User: The target is the ribonuclease P protein component from Heliobacteriaceae.

Target sequence: MLARHYRLRRNEDFQKVYKRGKSYGGQYVVLYRLQPRLPDIPSCRRFGFSVSSKVGKANVRNRVKRMLREICRRHGLRADDGSDIILIARSKIKGIPFRQVEQDVIKLFKRAKLGPGG

Starting nanobody, numbered sequentially along its chain: QVQLQESGGGLVQPGSSLRLSCAASGFTFSEYDMHWVRQAPGKGPEWVSIIVWFDNITNYATSVKGRFSISRDNPSKTLYLQMNSLRPEDSAVYYCARPREGPISGGGSYELAYRGQGTQVTVSS

Modelled complex:
């Protein structure tokens, strides 16, 4: 389970990522990343999650959110670079196995320079 | 070449509604996030809203949330802003805007590099 201090929660923080961040489109997931202004001060990454209403009912959307949180827990906590990150599940994610979604997100992390050594 | 042309502004009374349009050309409209920004006299630009390139995912500035609705029609390459319950502080020139790069080809850009000429919205008693 992704710890609370790694979560992007406030609406104004989401707005900043959409306004100023870079976006990276994957097959099932889209990633937005905002680098902090003061990157020389260590701070943890924060992850926000959104799921398209076209994915399904609330229980389906919550399952997808939990899947994305687990993927971020496994692969997204390599560095405390202070990035704010939004992952959005596309409607194409419906019915896709965890492993395929995981691979899509790993490729996005590489493109967004969220891997080791930056 | 990227072109954006806003329309639909006007002079209205407080509490009124307006719908702004933005005609887009010179790029694959369906592959880009689109934004509205506004600029009141003597103020810097204020971000208003985004609509993401897929699945009509949207977000709004706190000042307009619940009153404004962004939408897009990809076949007609048109972006819209429905503005309800207009207030005098909504008076501004409204611009549609596009990021420099899209998320599919280049990883997107935080810079809103392209905008149109704007359309004036004036809300006064």
């Amino acid at each position: 389970m992704l710890a609370r201090h790694y979560r992007l929660r406030r609406n104004e923080d989401f707005q900043k990522v959409y306004k100023r961040g870079k976006s990276y489109g994957g097959q099932y997931v889209v990633l937005y990343r905002l680098q902090p202004r003061l990157p020389d001060i260590p701070s943890c990454r924060r992850f926000g999650f959104s799921v398209s209403s076209k994915v399904g009912k609330a229980n389906v959307r919550n399952r997808v959110k939990r899947m994305l949180r687990e993927i971020c827990r496994r692969h997204g906590l390599r560095a405390d670079d202070g990035s704010d990150i939004i992952l959005i599940a596309r409607s194409k994610i419906k019915g896709i196995p965890f492993r395929q979604v995981e691979q899509d997100v790993i490729k996005l992390f590489k493109r967004a320079k969220l891997g080791p050594g930056g | 070449q990227v072109q954006l042309q806003e329309s639909g502004g006007g002079l209205v009374q407080p509490g009124s509604s307006l719908r702004l349009s933005c005609a887009a050309s010179g790029f694959t409209f369906s592959e880009y996030d689109m934004h509205w920004v506004r600029q009141a006299p003597g103020k810097g630009p204020e971000w208003v809203s985004i609509i993401v390139w897929f699945d009509n995912i949207t977000n709004y500035a706190t000042s307009v949330k619940g009153r404004f609705s962004i939408s897009r029609d990809n076949p007609s390459k048109t972006l819209y802003l429905q503005m309800n319950s207009l207030r005098p502080e909504d008076s501004a020139v409204y611009y549609c805007a596009r990021p420099r790069e899209g998320p599919i080809s280049g990883g997107g850009s935080y810079e809103l590099a392209y905008r149109g000429q704007g359309t004036q919205v004036t809300v006064s008693s």

All structures and binding effects here are computational predictions, not experimental measurements.

Evaluate the binder mutations Ile50Leu and Ser109Leu together: better binder, worse binder, or equivalent?

Reply: A far worse binder, by prediction. In the starting design, binder Ile50 in CDR2 rests against target Tyr18, while Ser109 in CDR3 only grazes target Lys22. The variant cannot be placed reliably on the target, and neither mutation can be blamed alone. The starting design remains the template, the best so far.

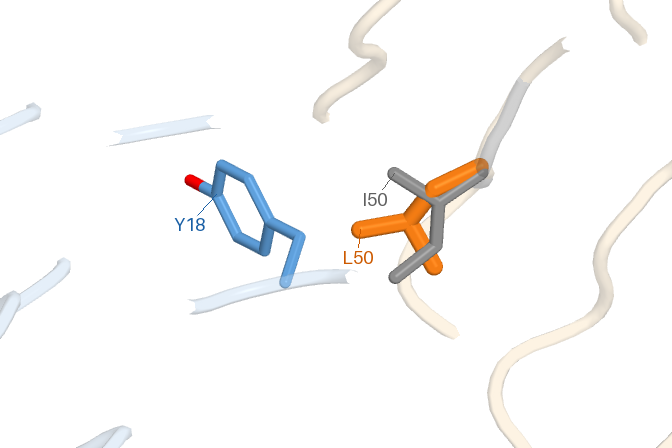
Ile50Leu near target Tyr18, overlaid on the earlier pose, with the old side chain gray, the new one orange and target residues blue. Each close-up shows one of several predicted models, with close polar atoms joined by dashes; the text goes by what most predictions agree on, which may be fewer bonds.

User: Characterise the effect of Trp53Lys with Asp55Leu on binding.

Reply: Strongly unfavourable: predicted binding suffers. In CDR2, binder Trp53 lies against target Arg90, and binder Asp55 hydrogen-bonds to target Ser52 and Ser91. No dependable binding mode remains. Lysine may repel the arginine, and leucine's side chain cannot form hydrogen bonds, so either could contribute.

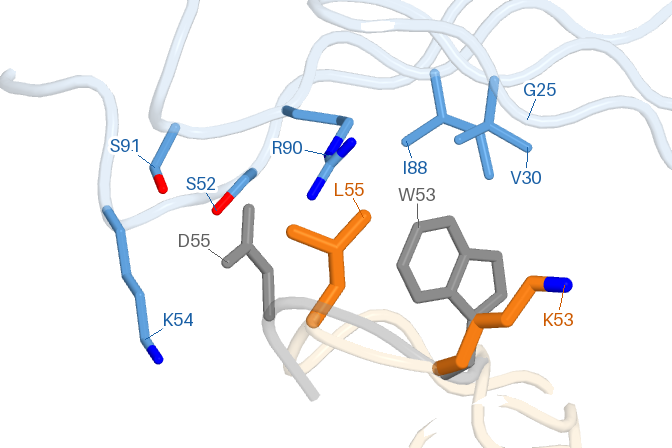
Trp53Lys and Asp55Leu overlaid on the earlier pose, with target Ser52, Lys54, Arg90 and Ser91.

User: Does Pro103Gly with Gly107Ser gain or lose affinity compared with the template?

Reply: It gains a great deal of predicted affinity. Binder Pro103 contacts target Ser23, Tyr24, Gly25 and Arg111, while binder Gly107 hardly engages. Afterwards, both new residues make backbone hydrogen bonds to target Ser23. Binder Gly106 and Tyr110 also gain backbone bonds to target Ser23 and Lys19, respectively. Removing a rigid proline may let CDR3 settle more closely, though the mutations are not separated. Both enter the template.

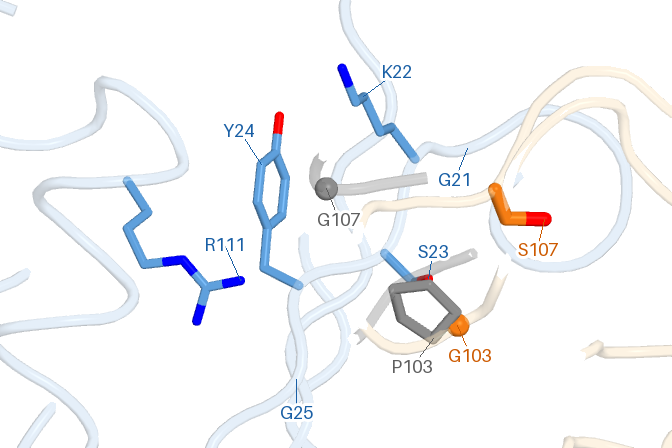
Pro103Gly and Gly107Ser with target Gly21 through Gly25 and Arg111.

User: If the Glu101Gly variant were made, would it lose grip on the target?

Reply: Yes, its grip is expected to loosen sharply. Binder Glu101 in CDR3 only brushes target Lys22, yet glycine leaves no credible complex. So slight a contact does not explain the loss; the glutamate may support the loop's shape or offer useful negative charge.

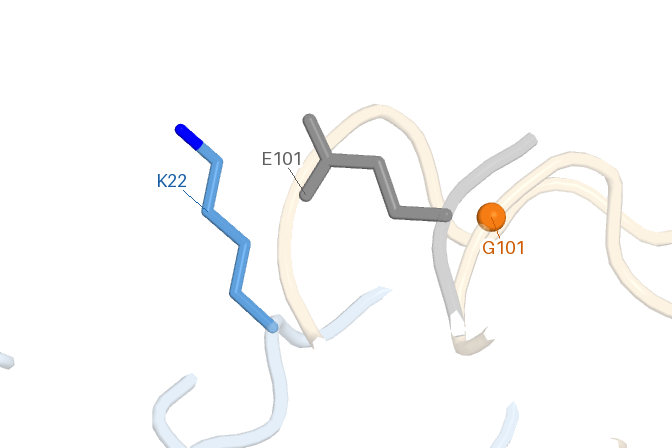
Glu101Gly beside target Lys22.

User: Evaluate Tyr110Leu with Glu111Met: better, worse, or equivalent?

Reply: Much worse in the predictions. In CDR3, binder Tyr110 packs against target Lys19 and pairs with its backbone, while binder Glu111 forms a salt bridge with target Arg20. The variant's placement is uncertain. Losing the aromatic ring, the charge or both could undo the hold on this basic patch.

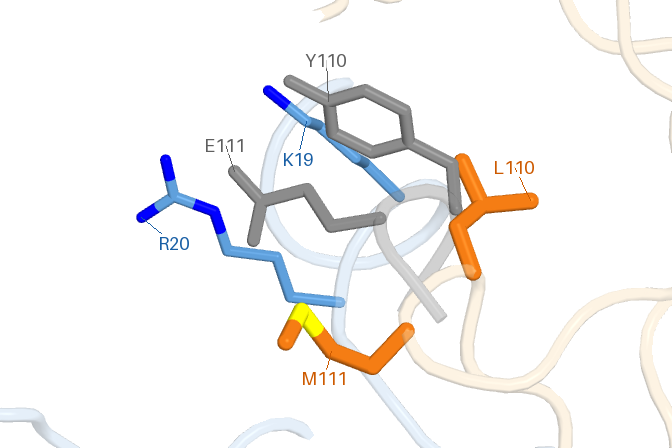
Tyr110Leu and Glu111Met with target Lys19 and Arg20.

User: How would you characterise the effect of Asp33Tyr with Ser107Gly?

Reply: Unfavourable: computed binding suffers badly. Binder Asp33 in CDR1 hydrogen-bonds to target Tyr32, and the backbone of binder Ser107 bonds to target Ser23. The variant finds no well-defined position. A bulky tyrosine might crowd target Tyr32, but this round cannot separate the two mutations.

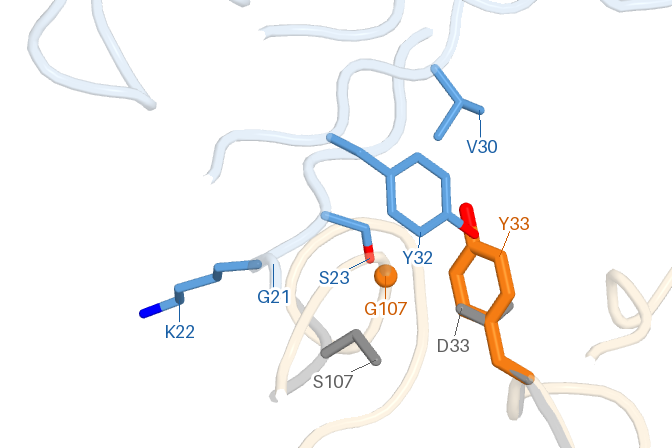
Asp33Tyr and Ser107Gly overlaid on the earlier pose, with target Ser23, Val30 and Tyr32.

User: Explain whether Ser109Glu gains or loses affinity compared with the template.

Reply: It loses much of its predicted affinity. Binder Ser109 now sits against target Arg20, and with glutamate no trustworthy arrangement emerges. An acid near arginine looks attractive, but the longer side chain may not fit this turn, or may repel binder Glu111.

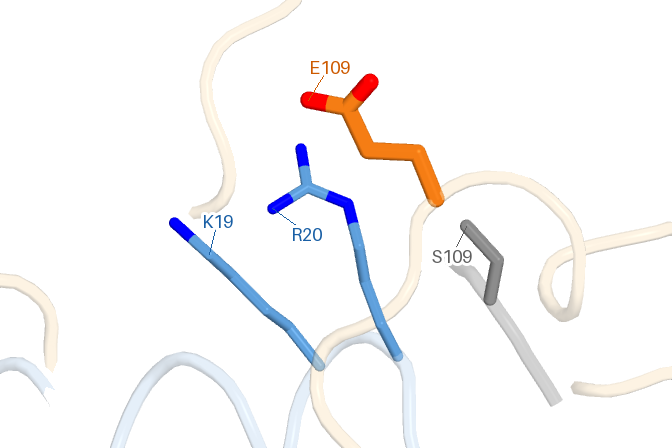
Ser109Glu overlaid on the earlier pose, with target Lys19 and Arg20.

User: Would a Gly103Ser variant lose grip on the target?

Reply: Yes, its modelled grip loosens greatly. Binder Gly103 bonds to target Ser23 through its backbone. Serine could in principle do the same, yet the variant cannot be positioned with confidence. The loop may need a backbone shape or a close approach that glycine allows more readily than serine or proline.

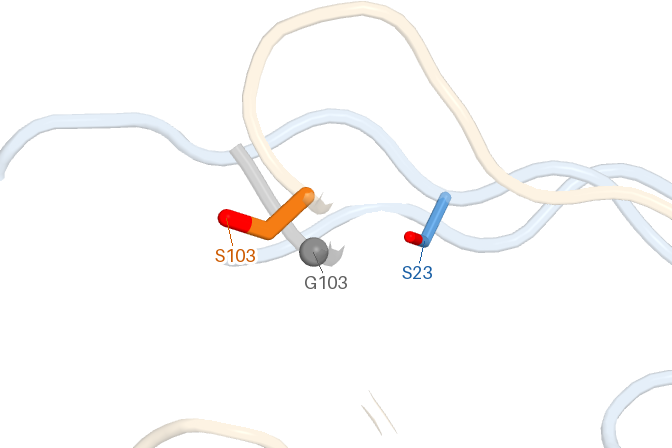
Gly103Ser beside target Ser23.

User: Is Val52Leu a better binder, a worse one, or equivalent?

Reply: A better binder, as predicted by the computation. Binder Val52 in CDR2 touches target Tyr32; leucine keeps that contact and also reaches target Tyr18. Its extra carbon plausibly fills hydrophobic space between the two rings. Leu52 joins the template.

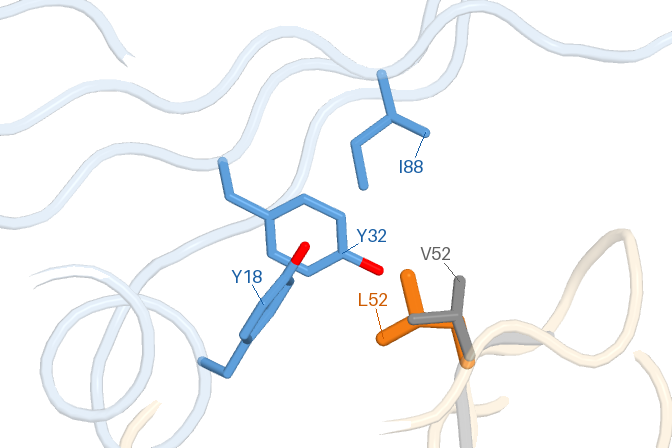
Val52Leu with target Tyr18, Tyr32 and Ile88.

User: Characterise what Ile104Gly with Ser107Val does to binding.

Reply: Unfavourable: binding is predicted to suffer. The backbone of binder Ile104 hydrogen-bonds to target Gly25 and Arg111, and glycine keeps only the bond to Arg111. Binder position 107 makes only glancing contact, both in the current template and as valine. A looser pairing with the target strand may be the cost, although valine could contribute.

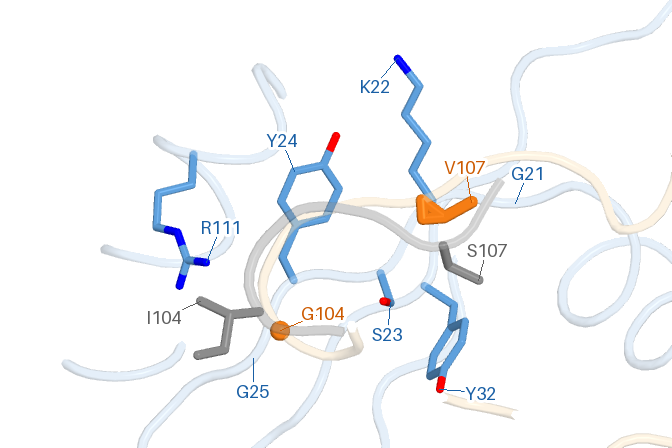
Ile104Gly and Ser107Val with target Gly21 through Gly25, Tyr32 and Arg111.

User: Does Asp55Glu gain or lose affinity?

Reply: Neither; predicted affinity is about the same. Binder Asp55 hydrogen-bonds to target Ser91 and touches target Ser52. Glutamate keeps these contacts, bonds to that Ser52 and leans on target Arg90, but binder Trp53 loses its packing against the arginine. The changes may cancel out, and the template keeps aspartate.

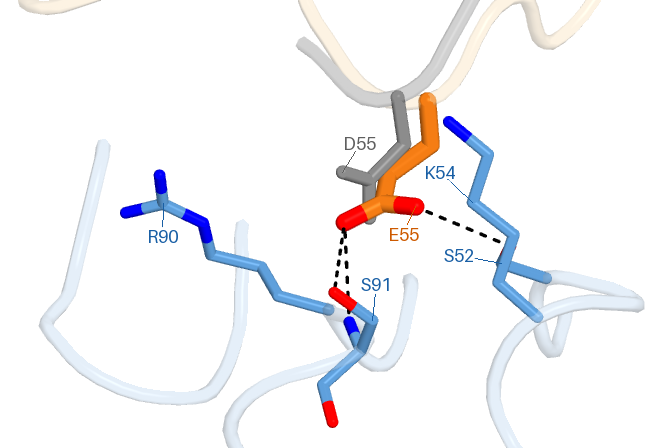
Asp55Glu with target Ser52, Lys54, Arg90 and Ser91.

User: If Ile50Phe were made, would the binder lose grip?

Reply: Yes, a far looser grip is expected. Like isoleucine, phenylalanine lies against target Tyr18, but its neighbours suffer: binder Leu52 loses target Tyr18, binder Trp47 loses target Gln15, and binder Asp55 stops packing against target Ser52. The larger ring may wedge the surfaces apart.

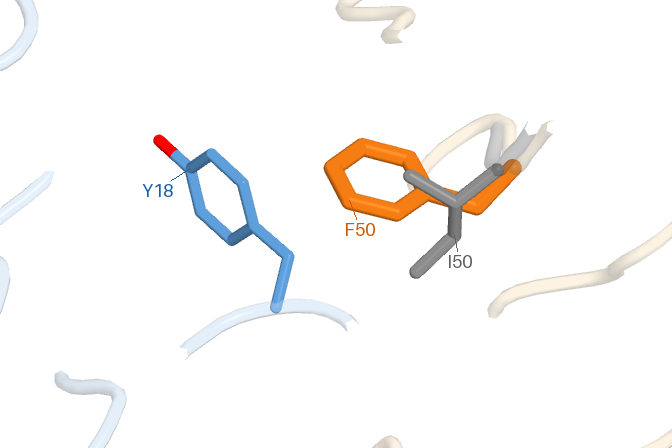
Ile50Phe beside target Tyr18.

User: Evaluate Asp33Glu with Tyr110Trp: better, worse, or equivalent?

Reply: A far worse binder in the model. Binder Glu33 keeps aspartate's hydrogen bond to target Tyr32 but not its packing. Binder Trp110 still touches target Lys19 but lacks tyrosine's backbone bond. Elsewhere, binder Leu52, Trp53 and Ile104 lose contacts too. Both mutations preserve chemical character while adding size, which suggests a tight fit at one or both sites.

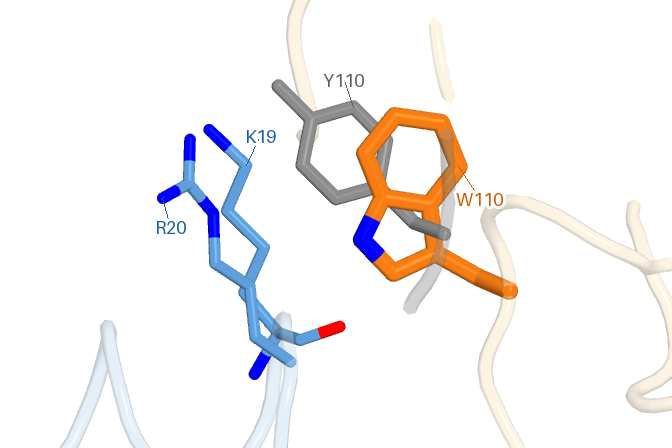
Tyr110Trp with target Lys19 and Arg20.

User: Characterise the effect of Trp53Leu on binding.

Reply: Very unfavourable: predicted binding drops steeply. Binder Trp53 rests on target Arg90, whereas leucine makes no lasting target contact. Neighbouring binder Phe54 exchanges target Ile88 for Gly25, and a new salt bridge from binder Asp55 to target Arg90 does not compensate. A broad aromatic face probably suits the arginine's flat, charged group better than leucine does.

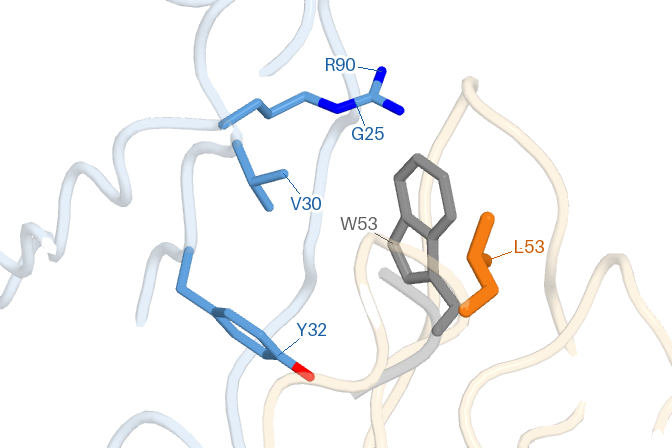
Trp53Leu with target Gly25, Val30, Tyr32 and Arg90.

User: Explain whether Leu52Arg with Ser107Thr gains or loses affinity.

Reply: It loses computed affinity heavily. Binder Leu52 nestles against target Tyr18 and Tyr32, while binder Ser107 only skims the surface. No convincing complex forms in the model. Burying a long, charged arginine between the tyrosines is a likely problem, though threonine's share is unknown.

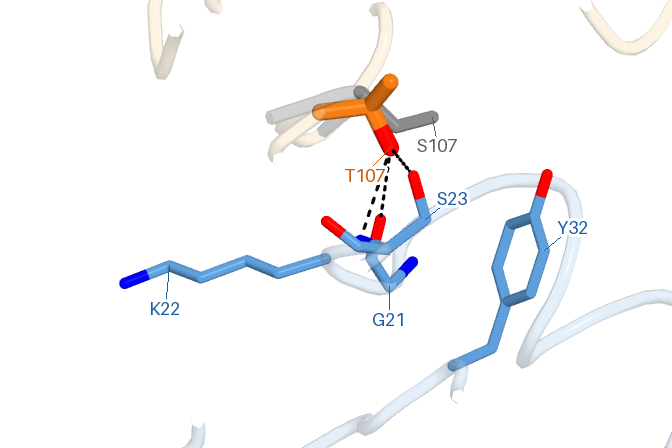
Ser107Thr with target Gly21, Lys22, Ser23 and Tyr32.

User: Would Asp55Arg with Gly102Thr loosen the grip?

Reply: Yes, the predicted grip is far looser. Binder Arg55 gives up aspartate's hydrogen bonds to target Ser91 and scarcely reaches target Ser50. Binder position 102 goes from grazing target Ser23 to a backbone bond with target Arg111. The whole binder shifts, and its Trp47 and Ile50 leave the target helix. Repulsion between the new arginine and target Lys54 and Arg90 could drive this, but threonine may also matter.

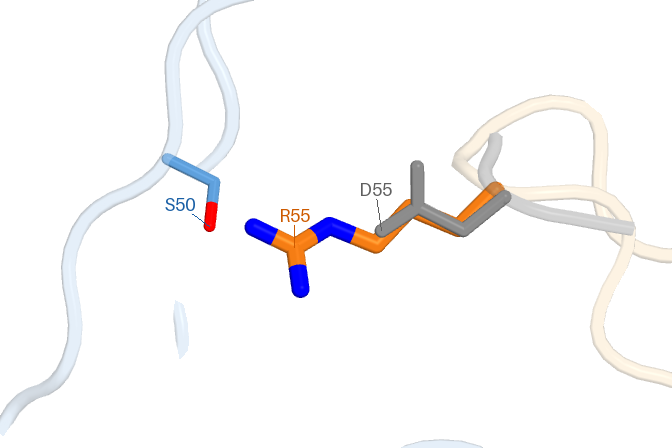
Asp55Arg near target Ser50, with the old binder overlaid on the new pose.

User: Does Ser105Asp with Ser107Gly gain or lose affinity against the template?

Reply: It gains predicted affinity. Binder Ser105 has only faint contact with target Ser23 and Arg111, whereas aspartate forms a salt bridge with that arginine and packs against target Tyr24. Binder position 107 stays marginal, and binder Gly103 loses its bond to target Ser23. The charge pair is the likeliest benefit, though it is not tested alone. Both mutations enter the template.

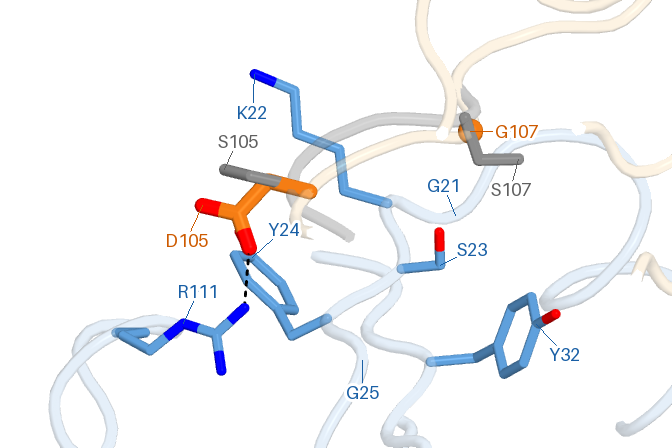
Ser105Asp and Ser107Gly with target Gly21 through Gly25, Tyr32 and Arg111.

User: Which design is best overall?

Reply: The one carrying Val52Leu, Pro103Gly and Ser105Asp, with position 107 back at its original glycine. It is predicted to bind far better than the start, with a confidently modelled interface.

Its sequence: QVQLQESGGGLVQPGSSLRLSCAASGFTFSEYDMHWVRQAPGKGPEWVSIILWFDNITNYATSVKGRFSISRDNPSKTLYLQMNSLRPEDSAVYYCARPREGGIDGGGSYELAYRGQGTQVTVSS

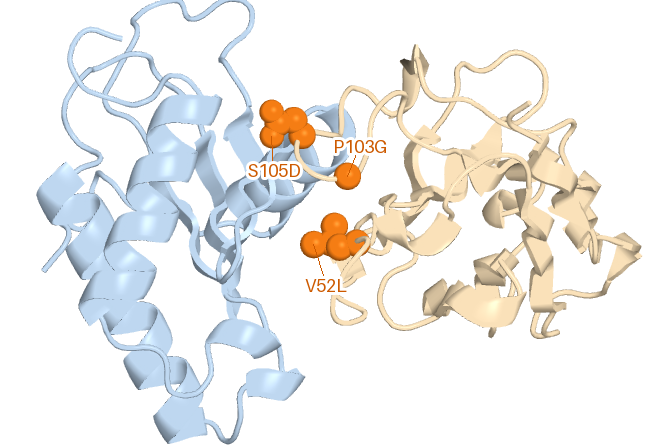
The final complex, with the target pale blue, the binder pale orange and side chains that differ from the start as orange spheres.

User: What does this target want from a binder?

Reply: The predictions favour a closely fitted hydrophobic centre in CDR2. Binder Ile50 and Leu52 cover target Tyr18, with the leucine also reaching target Tyr32, while the aromatic binder residues Trp53 and Phe54 meet target Val30 and Arg90. Framework Trp47 adds packing against target Gln15 and Lys19.

Around that centre, they favour well-placed acids: binder Asp33 at target Tyr32, aspartate or glutamate at binder position 55 for target Ser52 and Ser91, and binder Asp105 and Glu111 opposite target Arg111 and Arg20, respectively. CDR3 does best running its backbone along target Lys19 through Gly25, with glycine at binder position 103 and with Glu101, Ile104, Ser109 and Tyr110 retained.

Single mutations argue against phenylalanine at binder position 50, leucine at 53, glycine at 101, serine at 103 and glutamate at 109, so negative charge does not help everywhere. Paired mutations suggest, less firmly, avoiding positive charge at binder positions 52, 53 and 55 and extra bulk at 33 and 110.